Student: The target is the bacterial ribonuclease VapC: MRFIDTNVLLYAISRDRHEREKGRRANEILADRDLAVSVQVLQEFYVQATRSSRPDPISHEQAVGLVESFMRFPVAPITAELMLAAFATGRRFRVSYWDAAILEAARSLGCDVVLSEDLSTDENYAGVRVVNPFAAKE

The starting nanobody, numbered sequentially, is: QWQLVESGGGLVQAGGSLRLSCTASGFGDSISAMGWYRQTAGNEREWVAFIFGGAPTAYADSVKGRFTISRDNAKNTVYLQMNSLKPEDTAVYYCAAQTYDDHDVIHWGQGTPVTVSS

Tutor: Every structure and binding outcome here is computed rather than measured.

Student: The first step is G53S in the binder's CDR2, where Gly53 only grazes target Ala12 and Asn27. What happens?

Tutor: It is predicted to destabilize the complex, so the start remains the running best. Ser53 hydrogen-bonds to target Asn27, but binder Ser32, Phe52 and Pro56 each lose some packing, which may outweigh the gain.

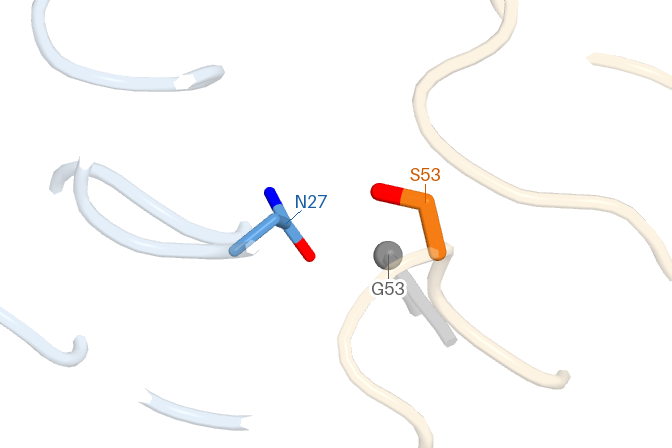
G53S by target Asn27, with the old binder laid onto the new pose: old side chain gray, new orange, target residues blue. Only one of the repeated predictions is pictured each time, with dashes for its possible hydrogen bonds; the description keeps to bonds found in a majority of the models.

Student: What about G53K/Y100R? Binder Tyr100, in CDR3, rests against target Arg15, Asp16, Arg17 and Arg20.

Tutor: The pair is predicted to destabilize the complex greatly and is dropped. No reliable pose emerges. Positive charge near these arginines is plausibly repelled, though neither substitution is isolated.

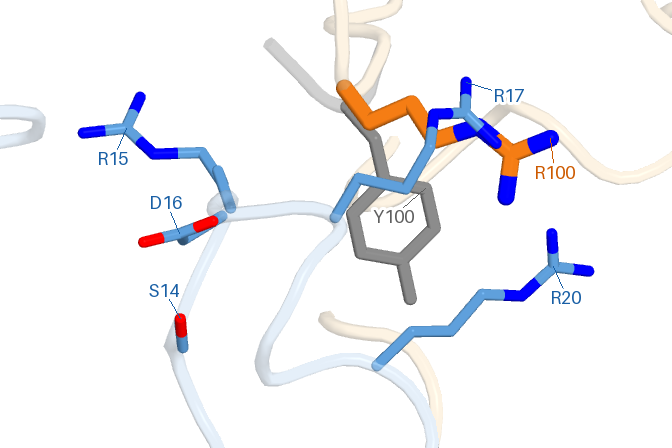
Y100R laid onto the earlier pose, near target Arg15, Arg17 and Arg20.

Student: And F52I/Y100W/D101L? Binder Phe52 touches target Ile13, Ile58 and Leu66. Beside Tyr100, binder Asp101 salt-bridges target Arg17 and hydrogen-bonds to that loop's backbone.

Tutor: These are predicted to destabilize the complex, so the start stays. Ile52 meets target Ile13 and Arg15, and Trp100 keeps the arginine contacts, but Leu101 finds no steady partner. Losing the aspartate's bonds may contribute.

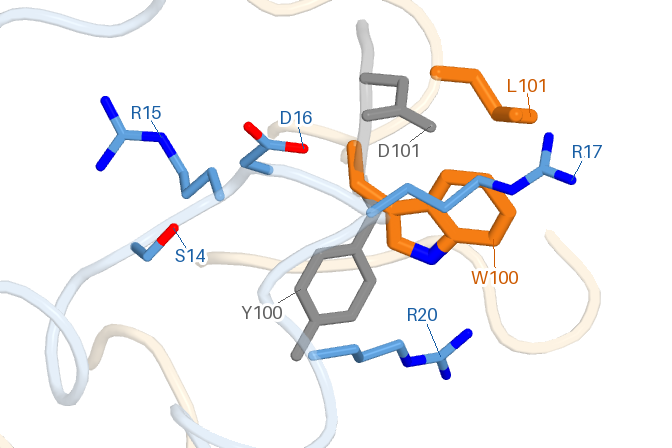
Y100W/D101L beside target Arg15, Asp16, Arg17 and Arg20.

Student: Y100G/D101E changes the same two binder residues on that arginine-rich patch. How does it fare?

Tutor: A large destabilization is predicted, and it is discarded. With no dependable pose, the reason is uncertain, but glycine removes the ring's packing and may loosen CDR3.

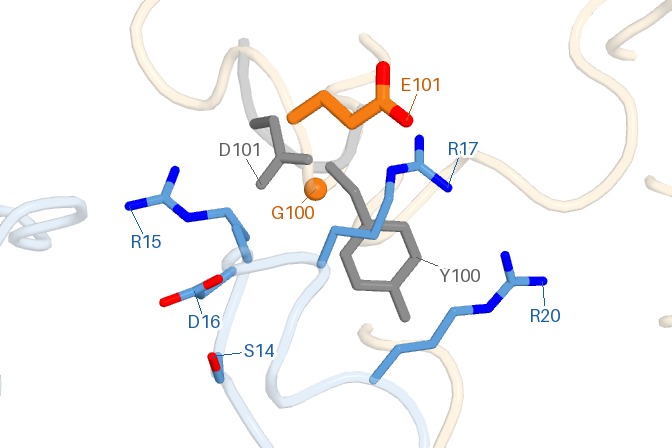
Y100G/D101E laid onto the earlier pose, near target Arg15, Arg17 and Arg20.

Student: Next is S32V/G54I/H103I. Binder Ser32 touches target Arg15, Gly54 skims target Asn27, and His103 contacts target Arg15, Pro55 and Asp56.

Tutor: Together they are predicted to stabilize the complex and become the running best. Val32 stays against target Arg15, Ile54's backbone bonds to target Asn27, and Ile103 sits on target Pro55 and Asp56. Binder Ala55 also reaches target Leu30, and Thr57 bonds to target Ser69. Branched nonpolar side chains may seat the loops better.

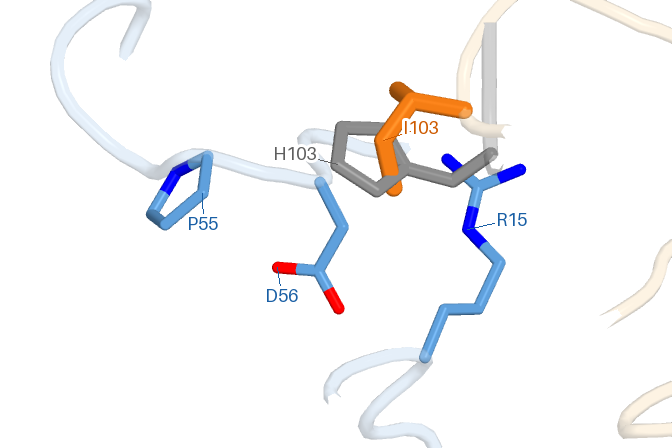
H103I with target Arg15, Pro55 and Asp56.

Student: From there, what does P56V/A58W do? Binder Pro56 now touches target Phe70, and Ala58 lies against target Gly65 and Leu66.

Tutor: It is predicted to destabilize the complex and is not kept. Val56 retains its contact and Trp58 adds target Gln62, but binder Trp47 loses target Glu61 and Gln62, and Phe52 loses target Leu66. The bulky indole may push its neighbors off that helix.

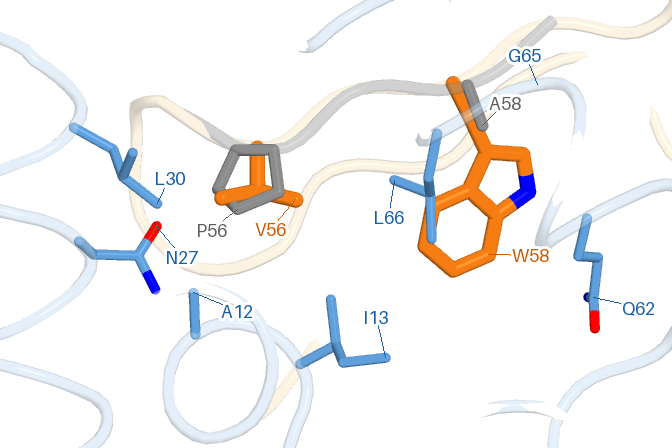
P56V/A58W with target Asn27, Gln62, Gly65 and Leu66.

Student: How about T57V/Y100D? Binder Thr57 bonds to target Ser69 through both backbone and side chain, while Tyr100 still covers the target's arginine patch.

Tutor: This pair is predicted to stabilize the complex and is carried forward. Val57 keeps the backbone bond. Asp100 touches target Arg15 and Arg17 and takes over binder Asp29's salt bridge to target Arg20, while binder Val105 gains a backbone bond to target Arg15. Complementary charge is a likely contributor, but the two effects cannot be separated.

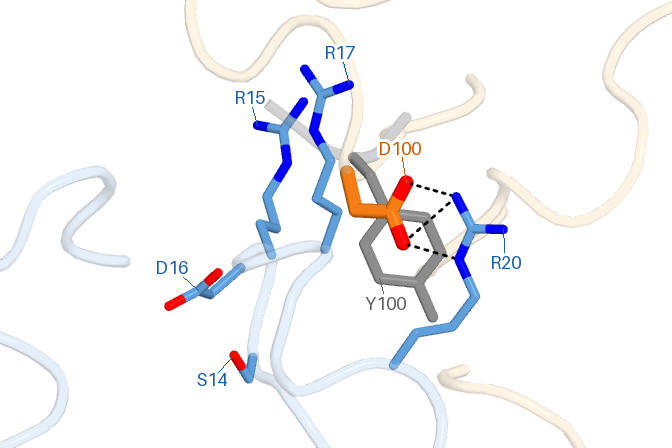
Y100D among target Arg15, Arg17 and Arg20.

Student: And A55V/A58N? Binder Ala55 touches target Leu30, and Ala58 still faces target Gly65 and Leu66.

Tutor: The prediction is a strongly destabilized complex, so both alanines stay. Val55 adds target Asn27 and Ala31, and Asn58 bonds to target Gln62's backbone. However, binder Phe50 loses target Gln62 and Leu66, and Val57 loses its bond to target Ser69. Larger residues may lift this strand away.

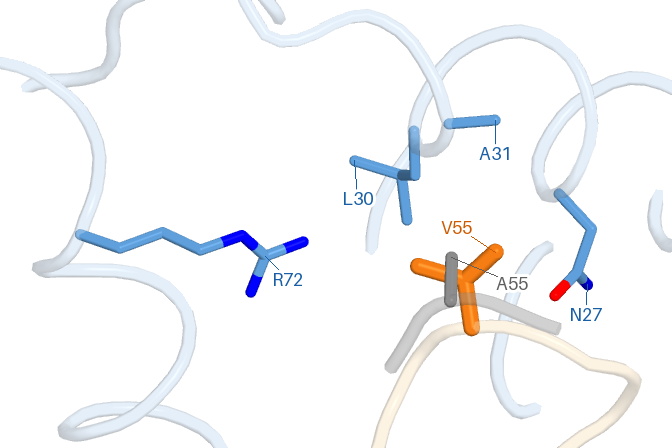
A55V near target Asn27, Leu30 and Ala31.

Student: V32S restores the binder's original serine where Val32 touches target Ser14 and Arg15. What follows?

Tutor: That alone is predicted to destabilize the complex greatly, so valine remains. Ser32 still meets target Arg15, but binder Thr99 loses its backbone bond to that arginine, and Phe50 leaves target Gln62 and Leu66. Valine's nonpolar bulk probably helps position the surrounding interface.

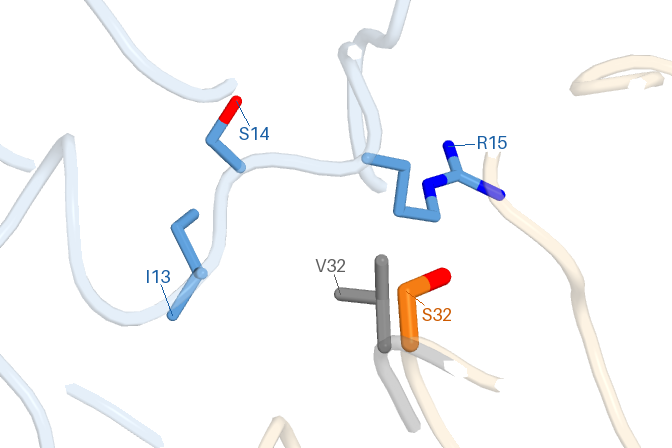
V32S beside target Ile13, Ser14 and Arg15.

Student: What about G53L, where binder Gly53 only brushes target Asn27?

Tutor: Leucine is predicted to stabilize the complex, giving a new running best. It lies against target Arg24 and Asn27 and makes a backbone bond to the latter, while binder Ile54 gains contacts with target Asn27 and Glu28. A nonpolar side chain may cover this helix face in a way the earlier serine cannot.

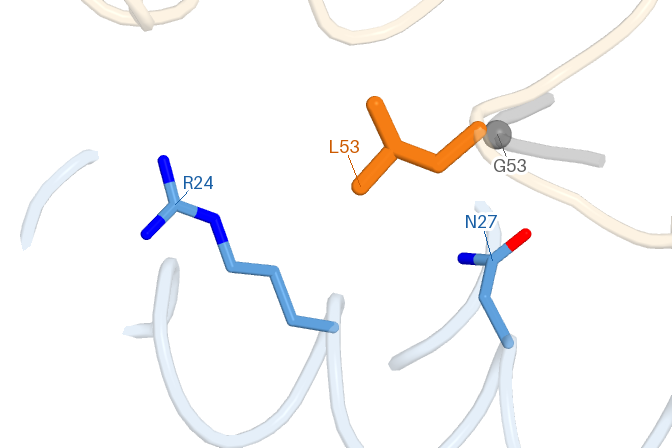
G53L with target Arg24 and Asn27.

Student: Then L53F/I54L changes the binder pair lying on target Arg24, Asn27 and Glu28. What is the effect?

Tutor: Predicted stability is essentially unchanged, and the running best stands. Both replacements keep the same packing and backbone bonds, although binder Asp29 loses a salt bridge to target Arg24. This surface seems to accept different large hydrophobic shapes.

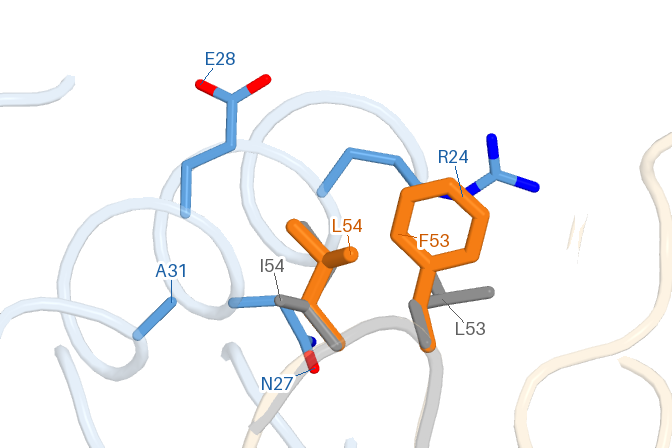
L53F/I54L along target Arg24, Asn27, Glu28 and Ala31.

Student: How does V32T/F52M/I103L fare? Binder Val32 touches target Arg15, Phe52 touches target Ile13, and Ile103 contacts target Arg15 and Pro55.

Tutor: It is predicted to destabilize the complex severely and is set aside. Most direct contacts survive, but Leu103 misses target Pro55, binder Asp29 loses its bridge to target Arg24, and Ala55 loses a backbone bond to target Asn27. Exact shape may matter, though the contacts identify no single cause.

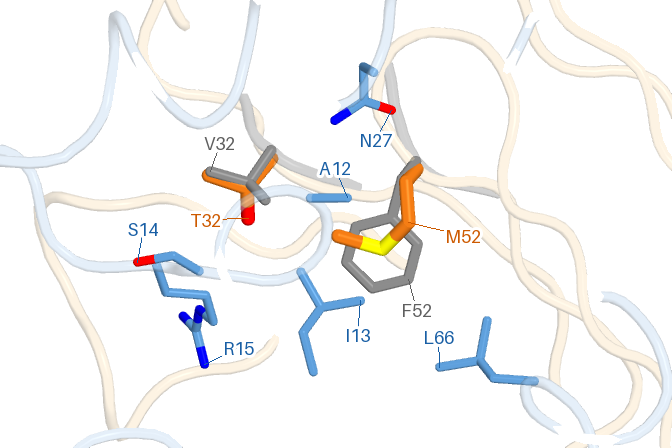
V32T/F52M near target Ile13, Arg15 and Leu66.

Student: And A58Y by itself, where binder Ala58 meets target Gly65 and Leu66?

Tutor: Tyrosine is predicted to destabilize the complex greatly, so alanine is retained. No trustworthy pose results. Considering the earlier tryptophan and asparagine variants too, the target helix probably sits too close for a larger side chain.

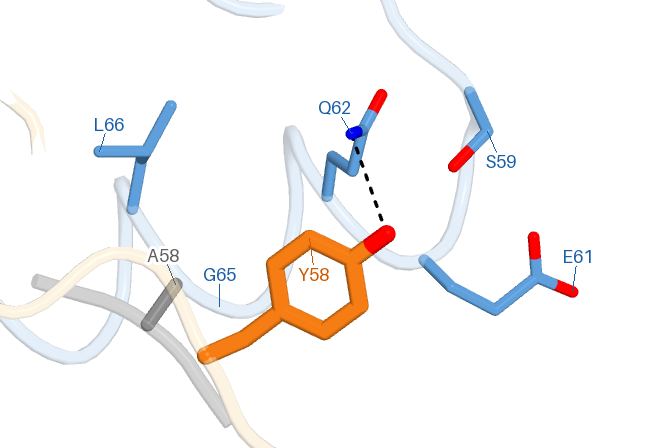
A58Y laid onto the earlier pose, by target Gln62, Gly65 and Leu66.

Student: What does A55S/T99W do? Binder Ala55 touches target Leu30 and bonds to target Asn27, while Thr99's backbone bonds to target Arg15.

Tutor: A large destabilization is predicted, and neither is kept. Ser55 holds its contacts and adds a hydrogen bond, but Trp99 hardly reaches target Arg15. Binder Asp102 and Ile103 also lose their backbone bonds to that arginine, suggesting a disturbed CDR3.

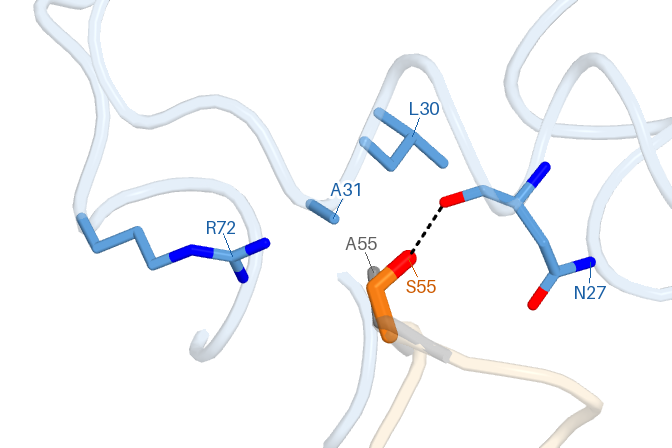
A55S near target Asn27, Leu30 and Ala31.

Student: And F52I on its own, with binder Phe52 resting on target Ile13?

Tutor: It is predicted to destabilize the complex sharply, so phenylalanine stays. Ile52 touches target Ile13 and Arg15, but binder Leu53, Ile54 and Ala55 lose interactions with target Asn27, Glu28 and Leu30, respectively. The ring may brace CDR2, consistent with the earlier isoleucine and methionine variants.

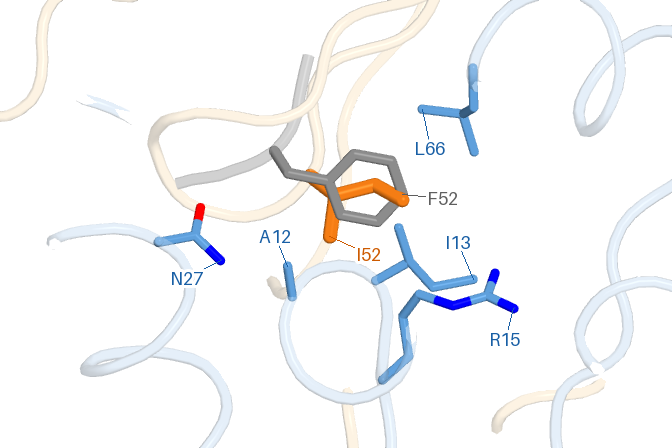
F52I with target Ile13, Arg15 and Asn27.

Student: Which design is best overall?

Tutor: The one carrying S32V/G53L/G54I/T57V/Y100D/H103I, which has a confidently modelled interface and is predicted to stabilize the complex greatly relative to the start: QWQLVESGGGLVQAGGSLRLSCTASGFGDSIVAMGWYRQTAGNEREWVAFIFLIAPVAYADSVKGRFTISRDNAKNTVYLQMNSLKPEDTAVYYCAAQTDDDIDVIHWGQGTPVTVSS

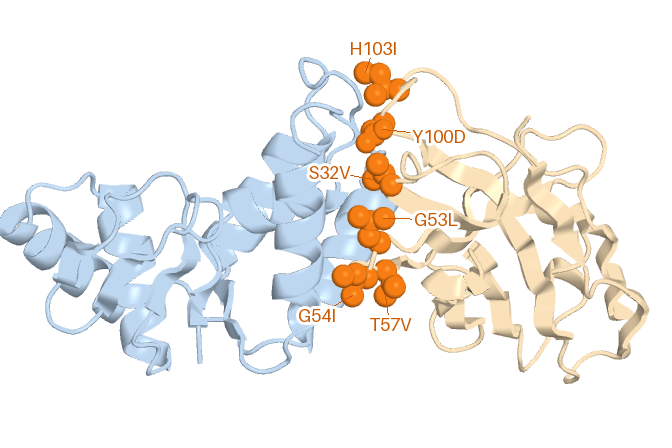
The final complex, with the target pale blue, the binder pale orange and the substituted side chains as orange spheres.

Student: So what does this target want from a binder?

Tutor: The predictions favor a CDR3 that holds target Arg15 through backbone bonds from binder positions 99, 102, 103 and 105, with Val32 alongside. Acidic binder residues at 29 and 100 complement target Arg20, with Asp29 also reaching target Arg24.

In the binder's CDR2, they favor aromatic Phe52 on target Ile13, large hydrophobic residues at 53 and 54 around target Asn27, and alanines at 55 and 58, where the target helices come close. Binder Trp47 and Phe50 add packing around target Gln62. Single substitutions support binder Val32, Phe52, Leu53 and Ala58; support for Ile54, Ala55, Val57, Asp100 and Ile103 comes only from combinations.

They disfavor serine at binder positions 32 or 53, losing the ring at 52, and bulk at 58. More tentatively, they argue against positive charge facing the target's arginines, and against changes that loosen CDR3's hold on target Arg15.